# Engineering an antibody Fv against a type VI secretion protein

A tryptophan on one of the target's helices is the landmark of this site, with acidic side chains and small hydrophobic patches nearby. The target is a type VI secretion protein, possibly just one domain of it, and the binder is an antibody Fv. Every structure and binding effect here comes from a computer model, with nothing measured.

Target sequence: MVDKDILKKRLEAANFISNNGRVLRTINVLRYKYSELKSVESVVAMDGVEKWEFLDCVNYLTEERYIRLRDIATKNEVLELSQDVNYRNLEAKLTSKGIKLLARGIIDDMVEV

Starting Fv: VH: EVQLLESGGGLVQPGGSLRLSCAVSGISLRYLDMNWVRQAPGKGLEWIGIILKGGSTNYATWAKGRFTISRDNSKNTVYLQMNSLRAEDTAVYYCARQYIFQKETAFMPLWGQGTLVTVSS VL: DIQMTQSPSSVSASVGDRVTITCQSSPSISSNLLSWYQQKPGKAPKLLIYEASTLRSGVPSRFSGSGSGTDFTLTISSLQPEDFATYYCGGTDSSTGRTTFGGGTKVEIK

Here is the predicted structure of the unmutated complex.
């Protein structure tokens, strides 16, 4: 039986490390292909990840080069979620660094694989 | 899990100085915008100021010149330096993460537990 | 600077009552920049609602938020014992990060 107090504490605190793993593993479902960010968001939302938490993870995973973003329509690479970028128009793919992280070939304390 | 922990509060005489710390765990501070907010006994929340991830700061008008917010990303800690303290500065001081996205949305999803500062002779 | 005027300052209510708290901003603000916080005695505030109407994960559905422009409302549809607390609205200027809180509403047992 899961300790209710521990679970409640996790849900009340931002869970950046666990959410990074959830997002990365969700993108890994189609490992060598792009997944739409809105689809990835919908999947992790089933685990209680809110939009703002999801976007925190996308920013981190993109900055650390674990994922690559591009515009769905134009296929132009997007390097960051800048002010003018609508994330609903983007898709993400694992980089080789992201694959290495999931395989535990590299360690990042900010990502629970 | 991400946590914020304030420390450095205590008793200080009027005119004195005190430096508060906000230790961040579970996330790198370099990605965060951080507020300081205070609450005098029996009163409401009062925003003091913010330090953005890039290092820029903004302060409430009453805090300018007396209070300074700084950050040390290598120690994952934000500081509030308070000078020329007065009795009305007696309050619980909170640090709080500011979520800001694309100038469209902003809120404080995570707060520390606070540290009490008492300014009294 | 944004000014937030919150009312009422206190509400005396019974378990099961519907409670409505309002916040007025001057000037008007985007609903995306309006949030609501709950604070119990001796505890830090907790985010309840962001973007005026979106519930934080884990917040019971009896809480709701609405409004736009200058007028925003927090509603508790059926007050529970754990909801006796002080509630604050907060408005933020997202370009500077400056935040103004309302004066607070204490919800007390009748």
């Amino acid at each position: 039986m899961v300790d209710k107090d521990i679970l409640k504490k996790r849900l009340e605190a931002a869970n950046f490390i666990s959410n990074n793993g959830r997002v990365l593993r969700t993108i890994n479902v189609l490992r060598y292909k792009y997944s739409e960010l809105k689809s990835v968001e919908s999947v992790v939302a089933m685990d209680g990840v809110e939009k703002w938490e999801f976007l925190d993870c996308v920013n981190y995973l993109t900055e650390e080069r674990y994922i690559r973003l591009r515009d769905i329509a134009t296929k132009n690479e997007v390097l960051e979620l800048s002010q003018d970028v609508n994330y609903r128009n983007l898709e993400a793919k694992l980089t080789s660094k992201g694959i290495k992280l999931l395989a535990r070939g590299i360690i990042d304390d900010m990502v629970e694989v | 899990e991400v946590q914020l922990l304030e420390s450095g509060g205590g008793l200080v005489q009027p005119g004195g100085s005190l430096r508060l710390s906000c230790a961040v765990s579970g996330i790198s501070l370099r990605y965060l915008d951080m507020n300081w907010v205070r609450q005098a006994p029996g009163k409401g929340l009062e925003w003091i100021g913010i330090i953005l991830k890039g290092g820029s700061t903004n302060y409430a008008t009453w805090a300018k010149g007396r209070f300074t917010i700084s950050r040390d990303n290598s120690k994952n800690t934000v500081y509030l330096q308070m000078n020329s303290l007065r009795a009305e500065d007696t309050a619980v001081y909170y640090c709080a993460r500011q979520y800001i996205f694309q100038k469209e949305t902003a809120f404080m999803p995570l707060w520390g537990q606070g540290t009490l500062v008492t300014v009294s002779s | 600077d944004i000014q937030m005027t919150q009312s009422p300052s206190s509400v005396s209510a019974s378990v099961g009552d519907r409670v409505t708290i309002t916040c007025q901003s001057s000037p008007s603000i985007s609903s995306n920049l309006l949030s609501w916080y709950q604070q119990k005695p001796g505890k830090a505030p907790k985010l309840l609602i962001y973007e005026a109407s979106t519930l934080r994960s884990g917040v019971p559905s009896r809480f709701s938020g609405s409004g736009s422009g200058t007028d925003f409302t927090l509603t508790i549809s059926s007050l529970q014992p754990e909801d006796f607390a002080t509630y604050y609205c907060g408005g933020t200027d997202s370009s500077t990060g400056r935040t103004t809180f309302g004066g607070g509403t204490k919800v007390e047992i009748k």

Numbering is sequential along each chain. Binder residues are labelled VH or VL, and the parent sequence is the best design so far.

## Design 1

VH p.Tyr31Leu changes a CDR-H1 tyrosine that packs against target Tyr60 and Glu63 and hydrogen-bonds to Glu64. The mutation is expected to enhance affinity and enters the parent sequence. Leucine gives up the glutamate contacts but lies against both Phe16 and Tyr60. Nonpolar packing on these two rings is probably worth more than the hydrogen bond.

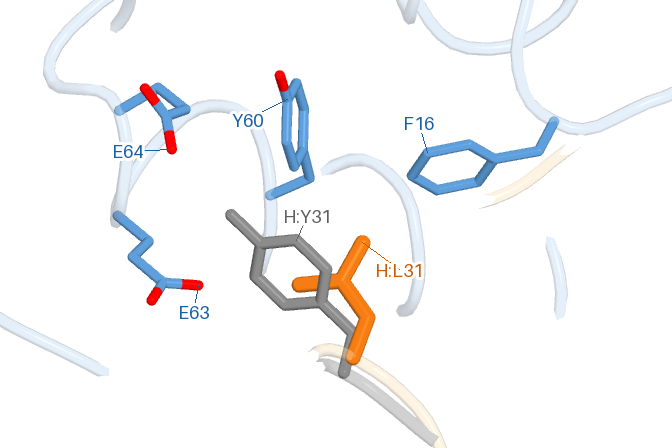
VH p.Tyr31Leu beside Phe16, Tyr60, Glu63 and Glu64, with the old side chain gray, the new one orange and target residues blue. Dashes in these pictures mark polar contacts in a single prediction; the description keeps to bonds found in a majority of the models.

## Design 2

VH p.Pro109Trp replaces a CDR-H3 proline resting on target Trp52. It scores far below the parent sequence, and the model finds no reliable binding pose. The large indole may not fit, or the loop may need proline's rigidity.

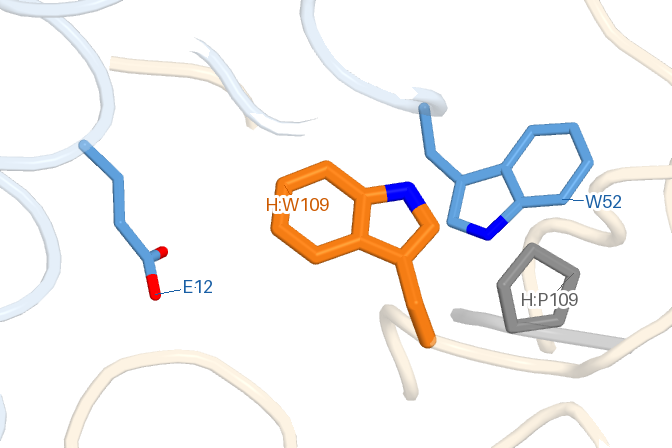
VH p.Pro109Trp with target Glu12 and Trp52.

## Design 3

VH p.Leu31Ser shortens the side chain contacting target Phe16 and Tyr60. The predicted effect is strongly negative. Serine only grazes Glu63 and the Fv shifts: VH Phe101 picks up target Tyr87, while VH Gln102 loses its packing on Ser82 and VL Arg56 its salt bridge to Glu50. Serine seems too small and polar to hold the aromatic patch.

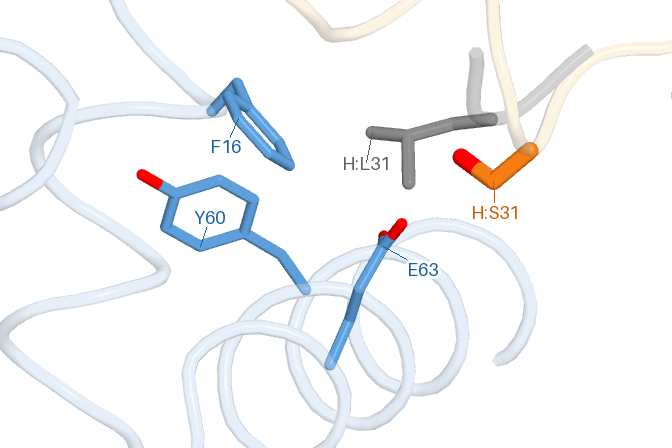
VH p.Leu31Ser with target Phe16, Tyr60 and Glu63.

## Design 4

VH p.Gly26Arg adds a side chain where CDR-H1 just brushes target Phe16 and Ile17. It scores level with the parent sequence and is not kept. Arginine packs against Ile17, but that contact apparently brings no net benefit.

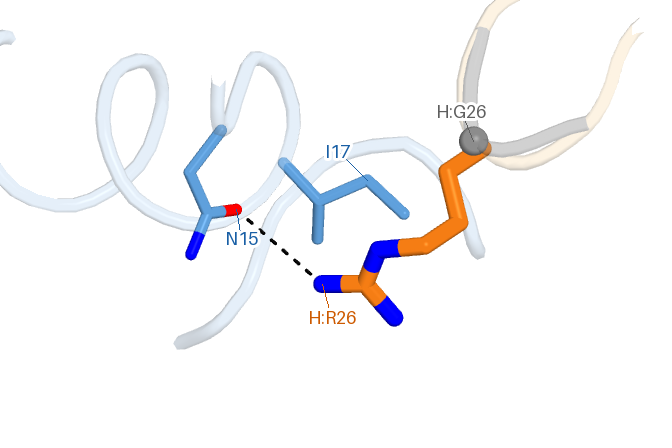
VH p.Gly26Arg with target Asn15 and Ile17.

## Design 5

In VH p.Glu104Gln + VL p.Tyr50Ala, the CDR-H3 glutamate has no stable target contact, while the framework tyrosine hydrogen-bonds to target Glu50 and packs on Trp52. The pair is superior by the score, and both mutations join the parent sequence.

VH Gln104 only skims target Gln83, VL Ala50 makes no lasting contact, and VH Val2 and Leu110 gain packing against Ala14. Removing a negative charge near an acidic surface may help, as may letting the Fv settle differently, but neither mutation can be credited alone.

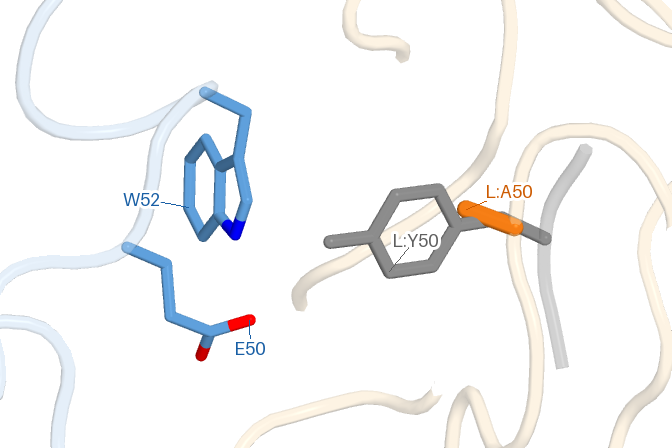
VL p.Tyr50Ala with target Glu50 and Trp52.

## Design 6

VH p.Gly26Arg + p.Ile27Leu alters the glycine near target Phe16 and Ile17 and the isoleucine packed against Phe16. Predicted affinity is essentially unchanged, so the parent sequence stays.

VH Leu27 keeps the Phe16 contact, and VH Arg26 packs on Ala13 and Ile17 and hydrogen-bonds to the Ala13 backbone. However, VH Val2 loses its backbone hydrogen bond and packing with Ala14, and VH Leu31 leaves Phe16. Gains and losses plausibly cancel.

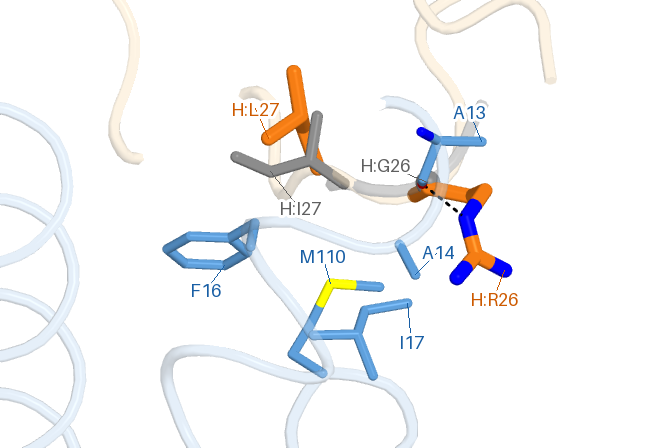
VH p.Gly26Arg + p.Ile27Leu with target Ala13, Ala14, Phe16, Ile17 and Met110.

## Design 7

VH p.Gly26Phe + p.Phe107Leu combines a change at the same glycine with one at a CDR-H3 ring touching target Trp52. This is a much poorer predicted binder, with no dependable pose. Crowding at VH 26 or losing an aromatic partner for Trp52 could each be responsible.

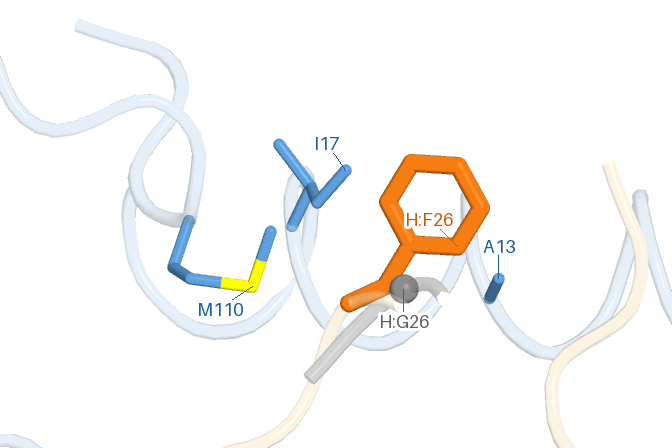
VH p.Gly26Phe with target Ala13, Ile17 and Met110.

## Design 8

VH p.Ser28Tyr enlarges a CDR-H1 residue that hardly reaches target Met110. The design scores above the parent sequence and replaces it. Tyrosine packs against both Tyr60 and Met110, likely extending the hydrophobic contact that VH Leu31 makes nearby.

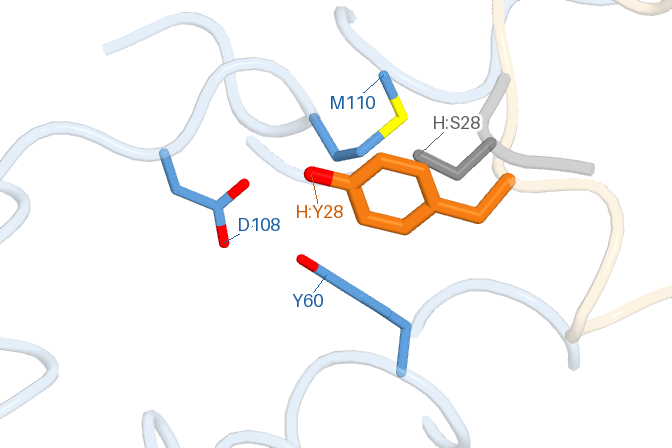
VH p.Ser28Tyr with target Tyr60, Asp108 and Met110.

## Design 9

VH p.Gly26Pro + p.Tyr28Arg changes the glycine, now also grazing target Met110, and the tyrosine on Tyr60 and Met110. The combination is expected to reduce affinity sharply.

VH Pro26 packs on Met110 and VH Arg28 forms a salt bridge with Glu64. The tyrosine's packing is gone, VH Val2 leaves Ala14 and VH Leu31 leaves Phe16. The salt bridge may be a poor trade for the ring, though proline could also distort the loop.

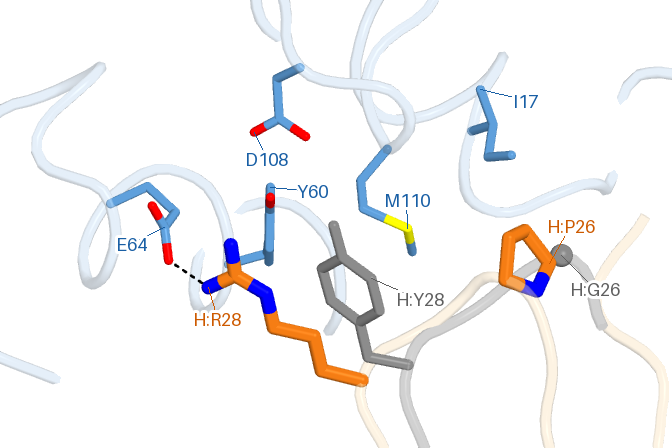
VH p.Gly26Pro + p.Tyr28Arg with target Ile17, Tyr60, Glu64, Asp108 and Met110.

## Design 10

VH p.Gly26Ile + VL p.Ser57Gln pairs the lightly contacting glycine with a CDR-L2 serine that packs on target Glu50 and hydrogen-bonds to it through the backbone. The result is far inferior by the score.

VL Gln57 preserves both interactions and adds Gly48. VH Ile26 and Gln3 pack on Ala13, but VH Val2 loses Ala14 and VH Tyr28 loses Tyr60. This suggests that isoleucine disturbs CDR-H1, although neither mutation is tested alone.

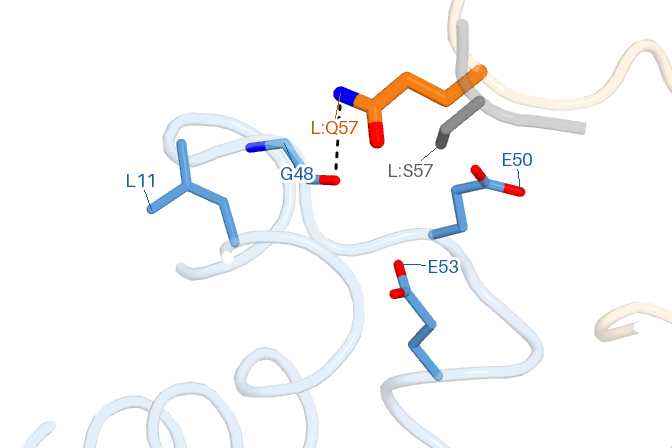
VL p.Ser57Gln with target Leu11, Gly48, Glu50 and Glu53.

## Design 11

VH p.Leu31Lys puts a positive charge in place of the leucine on target Phe16 and Tyr60. The predicted effect is negative. Lysine keeps Tyr60 and forms a salt bridge with Glu63, but loses Phe16, while VH Leu110 comes off Ala14. Again, covering both rings appears to matter more than reaching a glutamate.

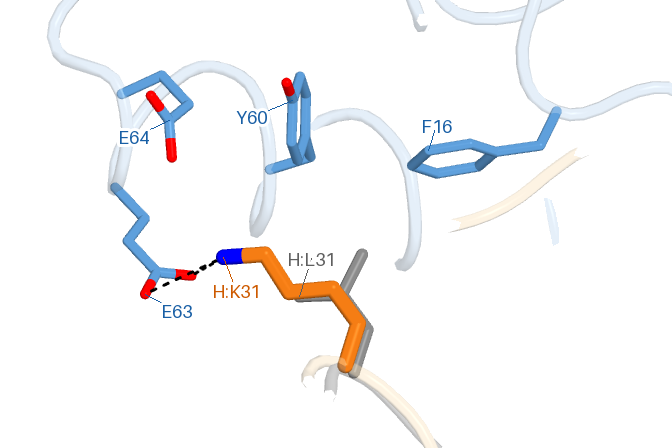
VH p.Leu31Lys with target Phe16, Tyr60, Glu63 and Glu64.

## Design 12

VL p.Arg56Lys swaps the CDR-L2 residue that forms a salt bridge with target Glu50. The predicted effect is neutral, and arginine is retained. Lysine makes the same bridge, so either positive side chain seems to serve.

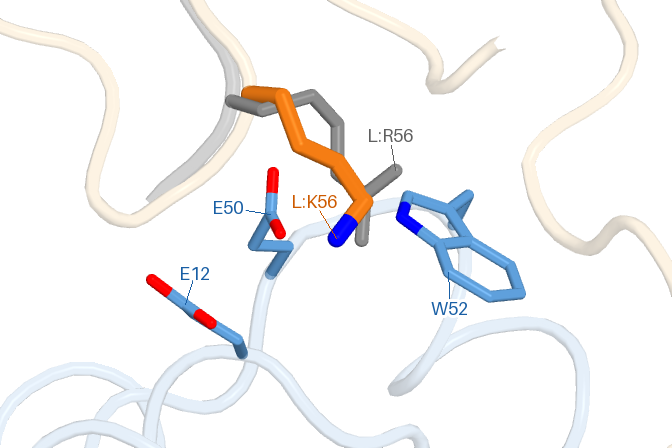
VL p.Arg56Lys with target Glu12, Glu50 and Trp52.

## Design 13

VH p.Gly26Met + p.Leu31Gln changes the glycine bordering target Phe16, Ile17 and Met110 and the leucine on Phe16 and Tyr60. It scores far below the parent sequence.

VH Met26 packs on Ile17, while VH Gln31 holds only Tyr60. VH Val2 loses Ala14, and VH Lys103 loses Gln83. Missing Phe16 fits the pattern at VH 31, but methionine may share the blame.

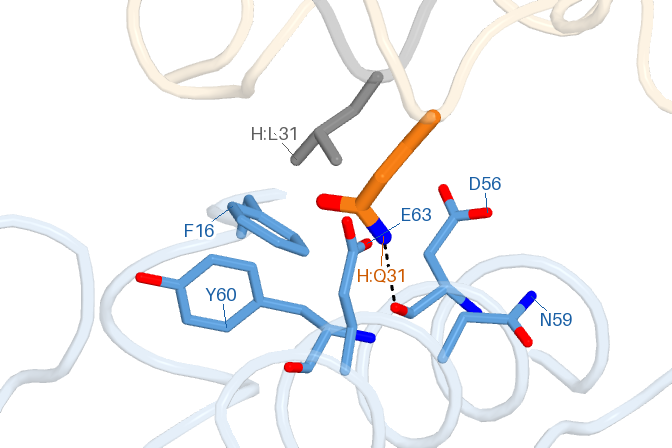
VH p.Leu31Gln with target Phe16, Asp56, Asn59, Tyr60 and Glu63.

## Design 14

VH p.Leu31Tyr + p.Gln102Lys replaces the leucine on target Phe16 and Tyr60, along with a CDR-H3 glutamine that packs on Ser82 and Gln83 and hydrogen-bonds to the backbone of Ser82 and Val85. This is a far poorer predicted binder.

VH Tyr31 resumes its original contacts, without Phe16. VH Lys102 keeps the packing but loses the hydrogen bonds, probably because it lacks glutamine's amide. Both mutations may contribute.

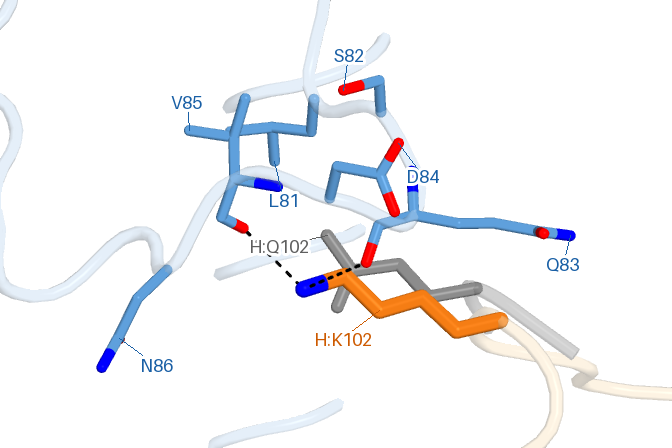
VH p.Gln102Lys with the target loop from Leu81 to Asn86.

## What the predictions favor

Design 8 is the best overall and scores far above the start, with a confidently modelled interface. It carries VH p.Ser28Tyr + p.Tyr31Leu + p.Glu104Gln + VL p.Tyr50Ala.

Its sequence: VH: EVQLLESGGGLVQPGGSLRLSCAVSGIYLRLLDMNWVRQAPGKGLEWIGIILKGGSTNYATWAKGRFTISRDNSKNTVYLQMNSLRAEDTAVYYCARQYIFQKQTAFMPLWGQGTLVTVSS VL: DIQMTQSPSSVSASVGDRVTITCQSSPSISSNLLSWYQQKPGKAPKLLIAEASTLRSGVPSRFSGSGSGTDFTLTISSLQPEDFATYYCGGTDSSTGRTTFGGGTKVEIK

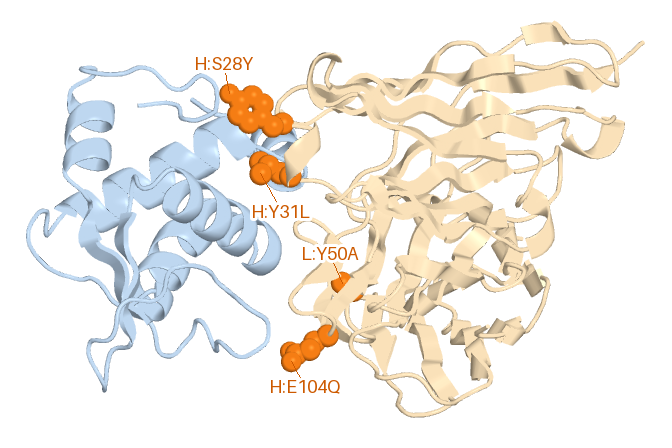
The final complex, with the target pale blue, the binder pale orange and side chains that differ from the start as orange spheres.

The clearest predicted preference is for hydrophobic coverage of target Phe16, Tyr60 and Met110, supplied by VH Ile27, Tyr28 and Leu31. Target Trp52 is held by VH Tyr99, Phe107 and Pro109, while VH Phe101 covers Leu55 and Leu81, and VH Val2 and Leu110 meet Ala14.

Among polar contacts, the best model has the VH Gln102 amide bonded to the target backbone at Ser82 and Val85. Positive side chains meet the acids: VH Arg30 at Glu63 and Glu64, VH Arg97 at Asp56, and arginine or lysine at VL 56 for Glu50.

The predictions discourage small or charged residues at VH 31, tryptophan at VH 109, and trading aromatic-patch packing for salt bridges. Glycine is the cautious choice at VH 26: arginine is neutral, and the hydrophobic replacements appear only in pairs that score far lower.